On large ribosomal subunit protein uL22 from bacteria, the starting binder covers a helical surface where hydrophobic side chains lie beside lysine and arginine. The binder is a 71-residue miniprotein with two helices. Nothing here rests on measured affinity: structures and outcomes alike are computed predictions.

Target: MLVKASASHLPITPRKVQLVAFAIKHMKPAEAVTVLSYLNKNAASYLMKVIMQAVANAKNNHHLAPESLSFDQIIITKGMTLKRFNAGARGRGKPYQRLRSHVTVILKSRPEDDQPLVGPTPPTPITPIKKSKSKK

Starting binder: DRKIKKIILMIRMQRYMNLEDELDELEEMIEEIEEGNEEERRYYKKKLAKLQRRLERYMKKFKRFVRELQQ

Backbone model:
């Protein structure tokens, strides 16, 4: 079972968020939230909030226990850049570049609870081998 | 032992993020100089390149450490 949460247009660079995500993706979500809360950095705070949202979604919408969740994937993409360039007035030198990030956190429940995804399908569907060479 | 590795992870994450903040500050300084002096801009661009290389080396070490924690 996969549960996700996302945040768009976060005012933090993807590079910072990607490193933080890489560092915590091996932890359980509750552990990650604790670690991120101690860092006191914007990138950690934004990622922490998205993680907390994903856990809340799993609890509220799918009735999953938070301790049964683990990280499946953390996707970070570059968002729209707020940059003003006047074609006729180059050299403004104003720092309008604000890279934004889109962050998606995907959690999975314990594999035992989710493994029924293939429950109706045995490893090999057996179709009867009926060559048209019947005894007739 | 697990607690100690977690503390080390937090310290290293903090240091990495401090280096990233340093890089952002340097990039902002270079943008402000763009209206001013070419010599000063070149000086700070060299500092930026140096910091970027430090970040790359630190990132490699950090990724190795995180992988070792996953055992």
């Amino acid at each position: 079972m996969l549960v996700k949460a996302s945040a768009s247009h976060l005012p933090i660079t993807p590079r910072k968020v990607q490193l933080v995500a890489f560092a915590i993706k091996h932890m359980k979500p509750a552990e990650a939230v604790t670690v991120l809360s101690y860092l006191n950095k914007n990138a950690a705070s934004y990622l922490m909030k998205v993680i907390m949202q994903a856990v809340a979604n799993a609890k509220n919408n799918h009735h999953l226990a938070p301790e049964s969740l683990s990280f499946d994937q953390i996707i970070i993409t570059k968002g729209m850049t707020l940059k003003r360039f006047n074609a006729g007035a180059r050299g403004r030198g104003k720092p309008y570049q604000r890279l934004r990030s889109h962050v998606t956190v995907i959690l999975k429940s314990r594999p035992e609870d989710d493994q029924p995804l293939v429950g109706p399908t045995p490893p090999t569907p057996i179709t009867p081998i009926k060559k048209s060479k019947s005894k007739k | 032992d697990r607690k100690i590795k977690k503390i080390i992870l937090m310290i290293r994450m903090q240091r990495y993020m401090n280096l990233e903040d340093e890089l952002d500050e340097l990039e902002e300084m270079i943008e402000e100089i763009e209206e001013g002096n070419e010599e000063e801009r070149r000086y700070y661009k060299k500092k930026l390149a140096k910091l970027q290389r430090r970040l790359e080396r630190y990132m490699k070490k950090f990724k190795r450490f995180v992988r070792e924690l996953q055992q």

The binder's first helix lays Met10, Met13, Tyr16 and Met17 against the target, followed by the acidic Glu20, Asp21 and Asp24. Its second helix covers the target's Leu19, Phe22, Ala23 and His26. This design is the first running best.

## Positions 17, 23 and 63

With Met17→Gln, Leu23→Arg and Lys63→Leu, the modelled interface deteriorates sharply. No reliable pose emerges. Met17 originally rests against the target's Val20 and Lys41, where a polar amide may fit poorly, and Arg23 could bring positive charge near the target's Arg15. Neither explanation is tested separately.

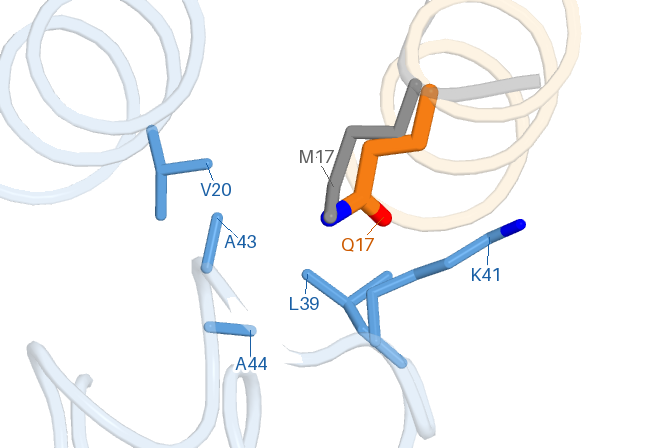
Met17→Gln, overlaid on the earlier pose near target Val20 and Lys41, with the old side chain gray, the new one orange and target residues blue. Throughout, dashed lines are the polar contacts of just the one model drawn; some don't hold up in repeat predictions, and the text doesn't count them.

## Positions 10, 14 and 31

Met10→Tyr, Gln14→Arg and Glu31→Tyr are together expected to hurt badly. The binder's placement becomes uncertain. A rigid ring may not reproduce Met10's fit against the target's Val35 and Tyr38, while arginine replaces a neutral contact with target Leu39, close to the positive Lys41.

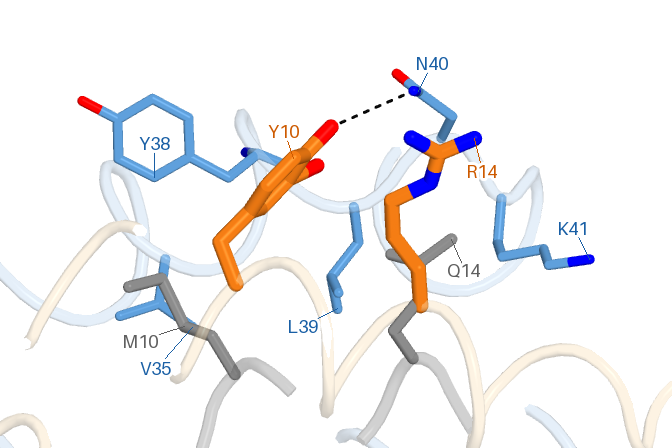
Gln14→Arg and Met10→Tyr beside target Val35, Tyr38, Leu39 and Lys41.

## Positions 20, 31 and 63

The predicted effect of Glu20→Arg, Glu31→Asp and Lys63→Leu is negative. This variant also lacks a dependable pose. Glu20 forms a salt bridge with the target's Arg15 and touches Lys16, so reversing its charge plausibly turns attraction into repulsion, though the other edits may contribute.

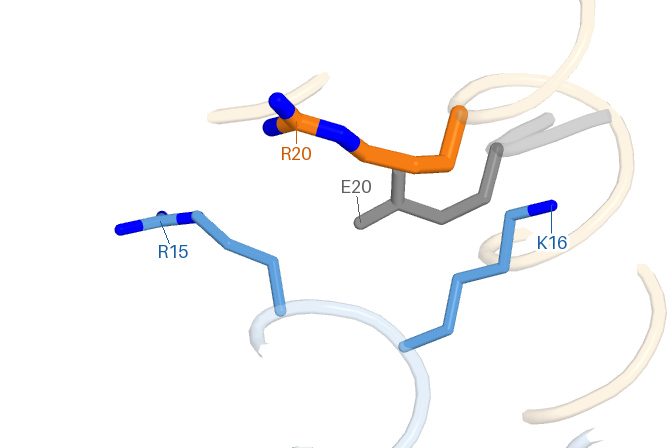
Glu20→Arg beside target Arg15 and Lys16.

## Position 17

Met17→Leu alone is predicted to bind more tightly, and becomes the running best. Leucine retains the contacts with target Val20 and Lys41 and adds Lys16. Its branched end probably fits well between the valine and the lysines' hydrocarbon stems. Elsewhere, binder Lys6 gains a salt bridge with target Glu31.

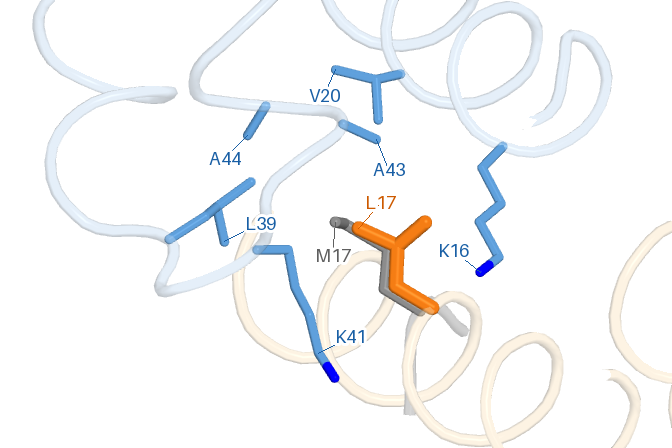
Met17→Leu among target Lys16, Val20 and Lys41.

## Positions 16, 62 and 63

A variant with Tyr16→Phe, Phe62→Val and Lys63→Ile is predicted to bind more weakly. The pose changes: residue 16 moves from the target's Leu19 to Lys41, and residue 63 from Phe22 to Ala23, Val35 and Leu39. Phe62 had covered target Leu19 and Ala23, whereas valine only grazes Leu39. Losing that large ring may unseat the second helix.

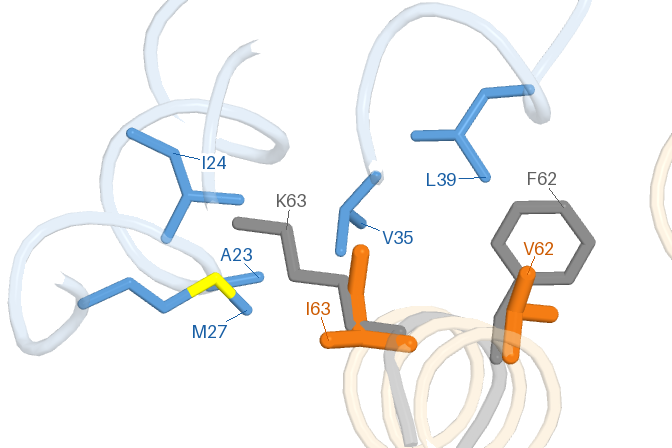
Lys63→Ile and Phe62→Val near target Ala23, Val35 and Leu39, with the old binder overlaid on the new pose.

## Positions 31, 32 and 38

Glu31→His, Glu32→Phe and Glu38→Tyr are expected to help, and all three are carried forward. Binder Glu31 already touches target Tyr96; histidine keeps that contact, packs against Lys94, and forms backbone-mediated hydrogen bonds with Lys94 and Pro95. Residue 32 goes from brushing Lys94 to lying against Tyr96, while residue 38 makes no lasting contact either way. A fuller grip on this target loop is the likely benefit.

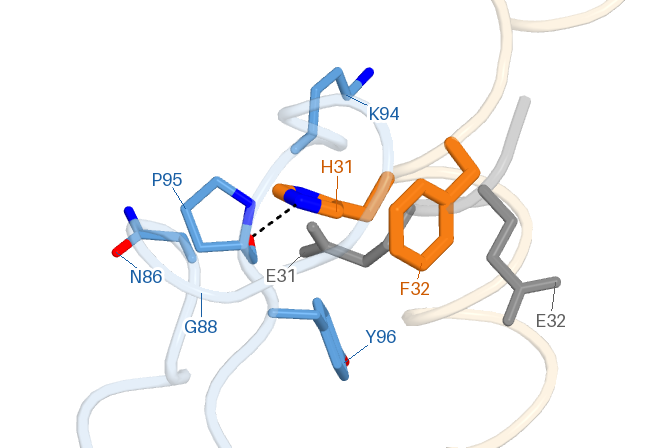
Glu31→His and Glu32→Phe beside target Lys94, Pro95 and Tyr96.

## Position 32

Phe32→Gln leaves the predicted binding essentially unchanged, and is not kept. Contact with target Tyr96 disappears, but binder Gln14, Glu35 and Arg67 engage the target's Asn40 backbone, Lys94 and Phe22, respectively. These gains may compensate, or the ring may contribute little.

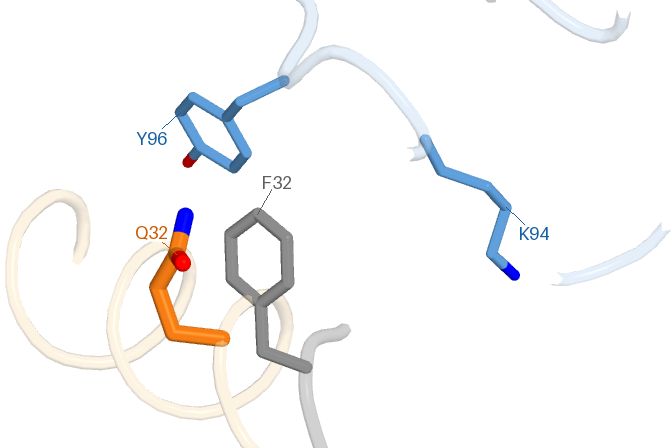
Phe32→Gln near target Lys94 and Tyr96.

## Position 17

Leu17→Phe has a strongly negative predicted effect. Phenylalanine touches the same target residues, Lys16, Val20 and Lys41, so the contacts do not explain the loss. The site may be too confined for an aromatic ring, favoring leucine's shape over greater hydrophobic bulk.

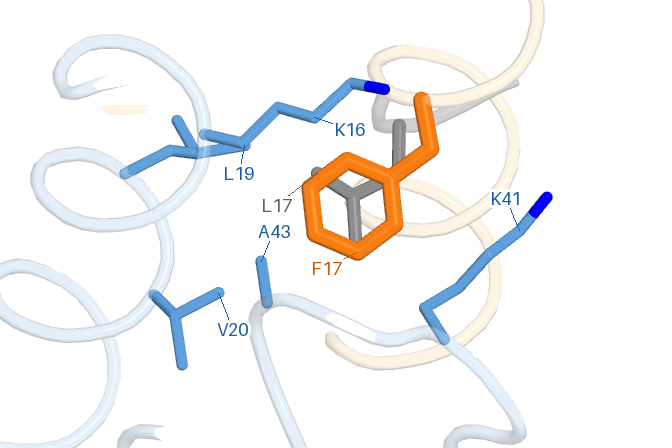
Leu17→Phe among target Lys16, Val20 and Lys41.

## Positions 14, 23 and 70

The modelled interface improves with Gln14→Glu, Leu23→His and Gln70→Asn, giving a new running best. Residue 14, by now against target Lys41, stays there, and its new negative charge may suit that lysine even without a salt bridge. Residue 23 loses a marginal contact with target Arg15, Asn70 remains on His26, and binder Met13 gains target Val20. No single edit can be credited.

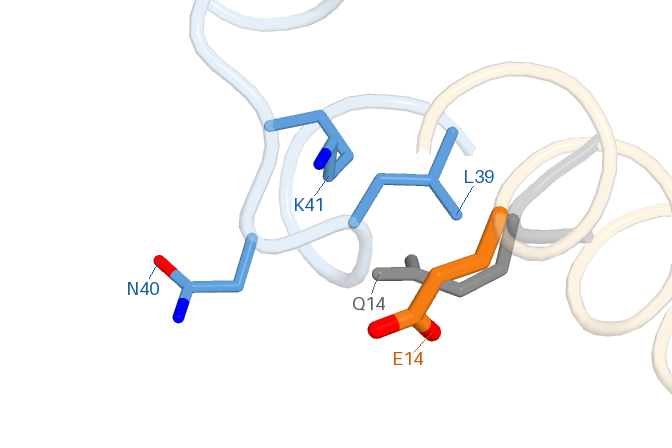
Gln14→Glu beside target Leu39, Asn40 and Lys41.

## Positions 17, 31 and 33

Combining Leu17→Val, His31→Pro and Ile33→Val is predicted to weaken binding greatly. Leu17 reaches target Lys16, Leu19, Val20 and Lys41; the shorter valine reaches only Lys41. Proline, which lacks a backbone NH, touches target Pro95 but loses histidine's hydrogen bonds, and residue 33 gives up a faint contact with Lys94. Binder Glu28 and Phe32 also leave target Tyr96, suggesting that both contact patches loosen.

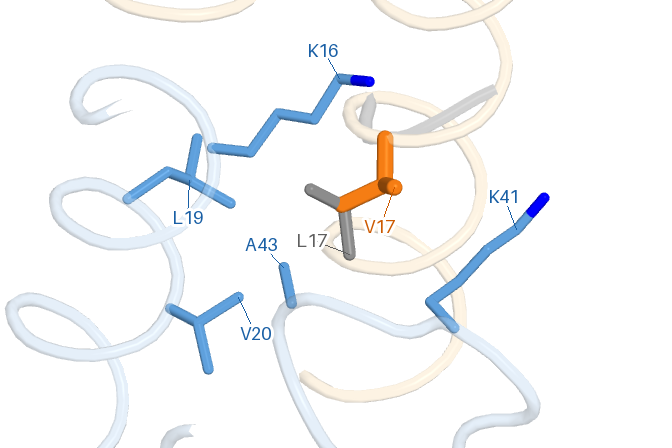
Leu17→Val near target Lys16, Leu19, Val20 and Lys41.

## Positions 9, 14 and 63

With Leu9→Arg, Glu14→Asp and Lys63→Ala, the predicted effect is severely negative. No convincing pose is found. Arginine puts charge where Leu9 skims the target's nonpolar Ala23 and Met27, and the two shortened side chains may no longer reach target Lys41 and Phe22.

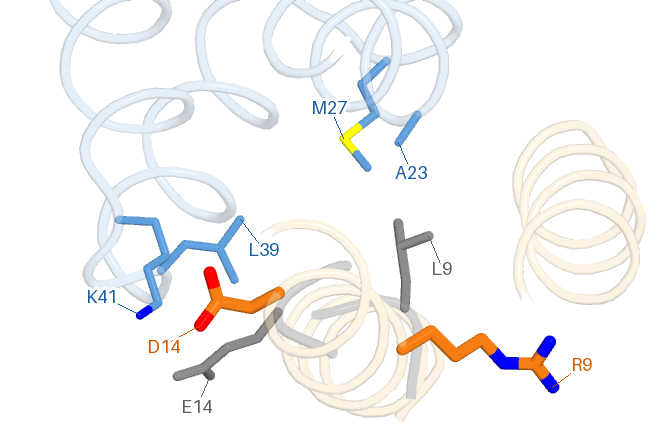
Glu14→Asp and Leu9→Arg near target Ala23, Met27 and Lys41.

## Positions 9, 24 and 32

Leu9→Ala, Asp24→Glu and Phe32→Leu are expected to hurt considerably. The pose is unresolved, leaving the cause unclear. Beforehand, Asp24 pairs with target Lys16 and Phe32 contacts Asn86, Lys94 and Tyr96. Since glutamine is tolerated at 32 and Glu24 preserves the charge, trimming Leu9 is a suspect despite its light contact.

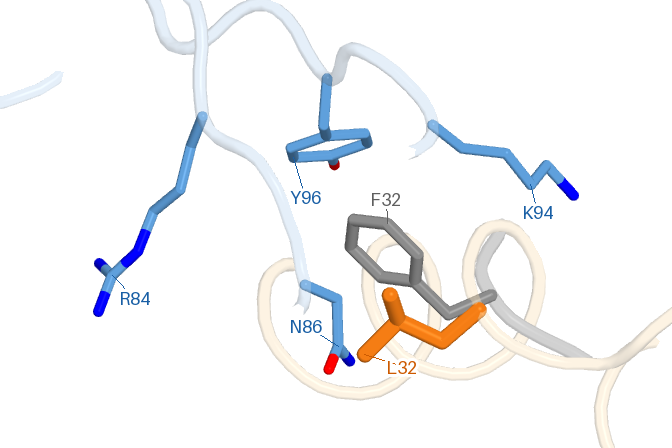
Phe32→Leu overlaid on the earlier pose near target Asn86, Lys94 and Tyr96.

## Positions 21, 24 and 63

The variant bearing Asp21→Tyr, Asp24→Leu and Lys63→Tyr is predicted to bind far more weakly. It has no trustworthy pose. Both aspartates form salt bridges with target Lys16, and Asp21 also with Lys41, so uncharged replacements probably leave these lysines without partners. Replacing Lys63 on target Phe22 may add to the loss.

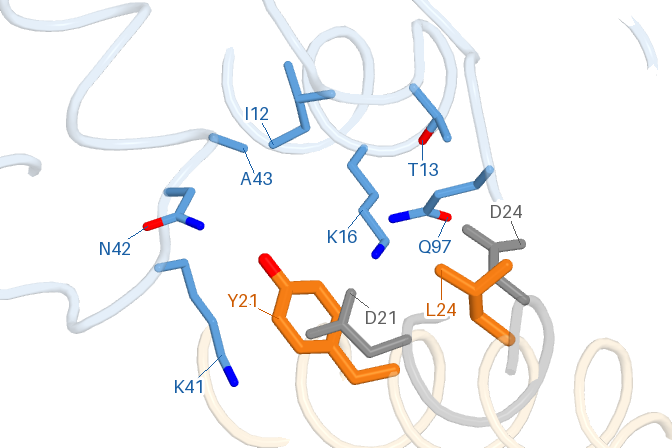
Asp21→Tyr and Asp24→Leu near target Lys16 and Lys41.

## Positions 6, 16 and 32

Lys6→Gln, Tyr16→Leu and Phe32→Tyr have a positive predicted effect and join the running best. Gln6 replaces the salt bridge to target Glu31 with a hydrogen bond, and Leu16 keeps the packing on target Leu19. Tyr32 retains target Lys94 and Tyr96, trades Asn86 for Gly91, and hydrogen-bonds to the Lys94 backbone. That bond may help, but its share is not isolated.

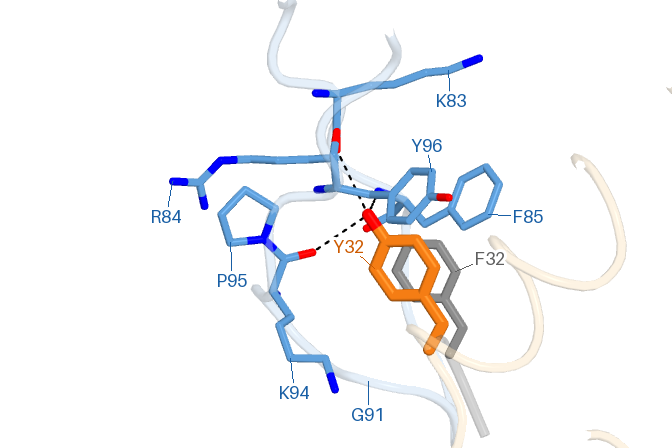
Phe32→Tyr beside target Gly91, Lys94 and Tyr96.

## Positions 21, 24 and 32

Asp21→Glu, Asp24→Glu and Tyr32→Phe leave the modelled interface about as good, and the running best stands. Glu21 keeps its salt bridge to target Lys41 but merely packs on Lys16; Glu24 still pairs with Lys16 and adds a hydrogen bond to Thr13. Phe32 stays on target Tyr96 and loses the bond to Lys94, while binder Ile33 gains one. Charge appears to matter more than length at 21 and 24.

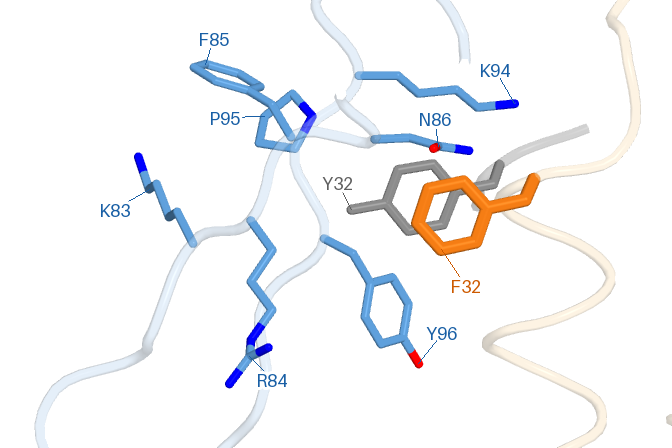
Tyr32→Phe near target Asn86, Lys94 and Tyr96.

## Position 25

Glu25→Asp is expected to make little difference and is not adopted. Where glutamate has no persistent partner, aspartate forms a salt bridge with target Arg98, which also gains a backbone hydrogen bond from binder Asp24. Competition with water may offset these added polar contacts.

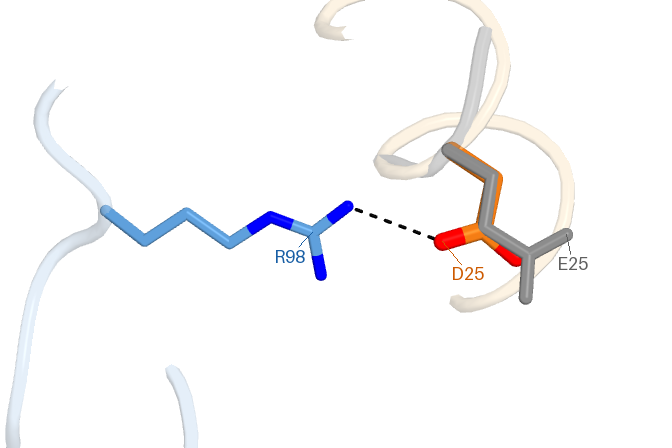
Glu25→Asp beside target Arg98.

## Positions 14, 20 and 32

Under Glu14→Lys, Glu20→Lys and Tyr32→Lys, the modelled interface deteriorates drastically. The binder cannot be placed with confidence. The replaced residues face target Lys41, Arg15 and Lys94, respectively, so repulsion between like charges is the likely cause.

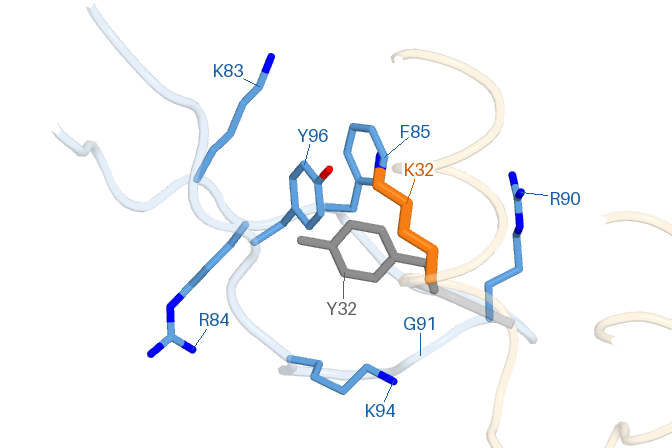
Tyr32→Lys overlaid on the earlier pose near target Arg90, Lys94 and Tyr96.

## What the target asks of a binder

The overall best carries Lys6→Gln, Gln14→Glu, Tyr16→Leu, Met17→Leu, Leu23→His, Glu31→His, Glu32→Tyr, Glu38→Tyr and Gln70→Asn. It is predicted to bind far more tightly than the starting design, with a confidently modelled interface.

Final binder: DRKIKQIILMIRMERLLNLEDEHDELEEMIHYIEEGNYEERRYYKKKLAKLQRRLERYMKKFKRFVRELNQ

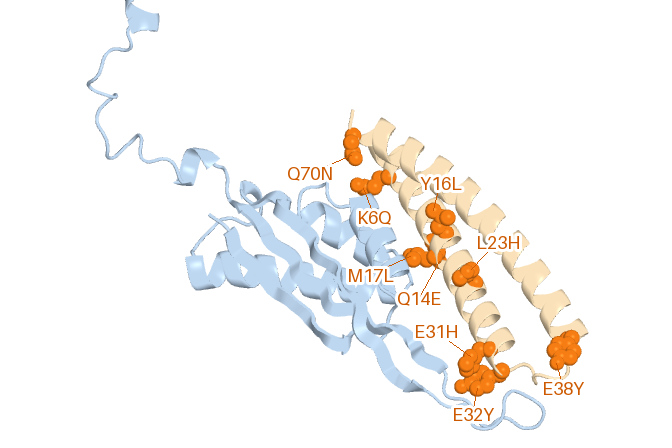
The final complex, with the target pale blue, the binder pale orange and side chains that differ from the start as orange spheres.

The predictions favor a hydrophobic center bordered by acids. Binder Met10, Met13, Leu16, Phe62 and Val66 cover the target's nonpolar helical surface, and the clearest single preference is leucine at binder position 17, against target Val20. Acids at binder positions 14, 20, 21 and 24 complement target Arg15, Lys16 and Lys41, while binder Glu28 pairs with target Arg98. Binder His31 and Tyr32 add packing and hydrogen bonds around target Lys94 to Tyr96, although position 32 tolerates some variation.

The predictions argue against an aromatic ring at binder position 17. Less certainly, because these edits come only in combinations, they disfavor small or polar residues there, positive charge at 14 and 20, uncharged residues at 21 and 24, proline at 31, and replacement of Leu9, Phe62 or Lys63.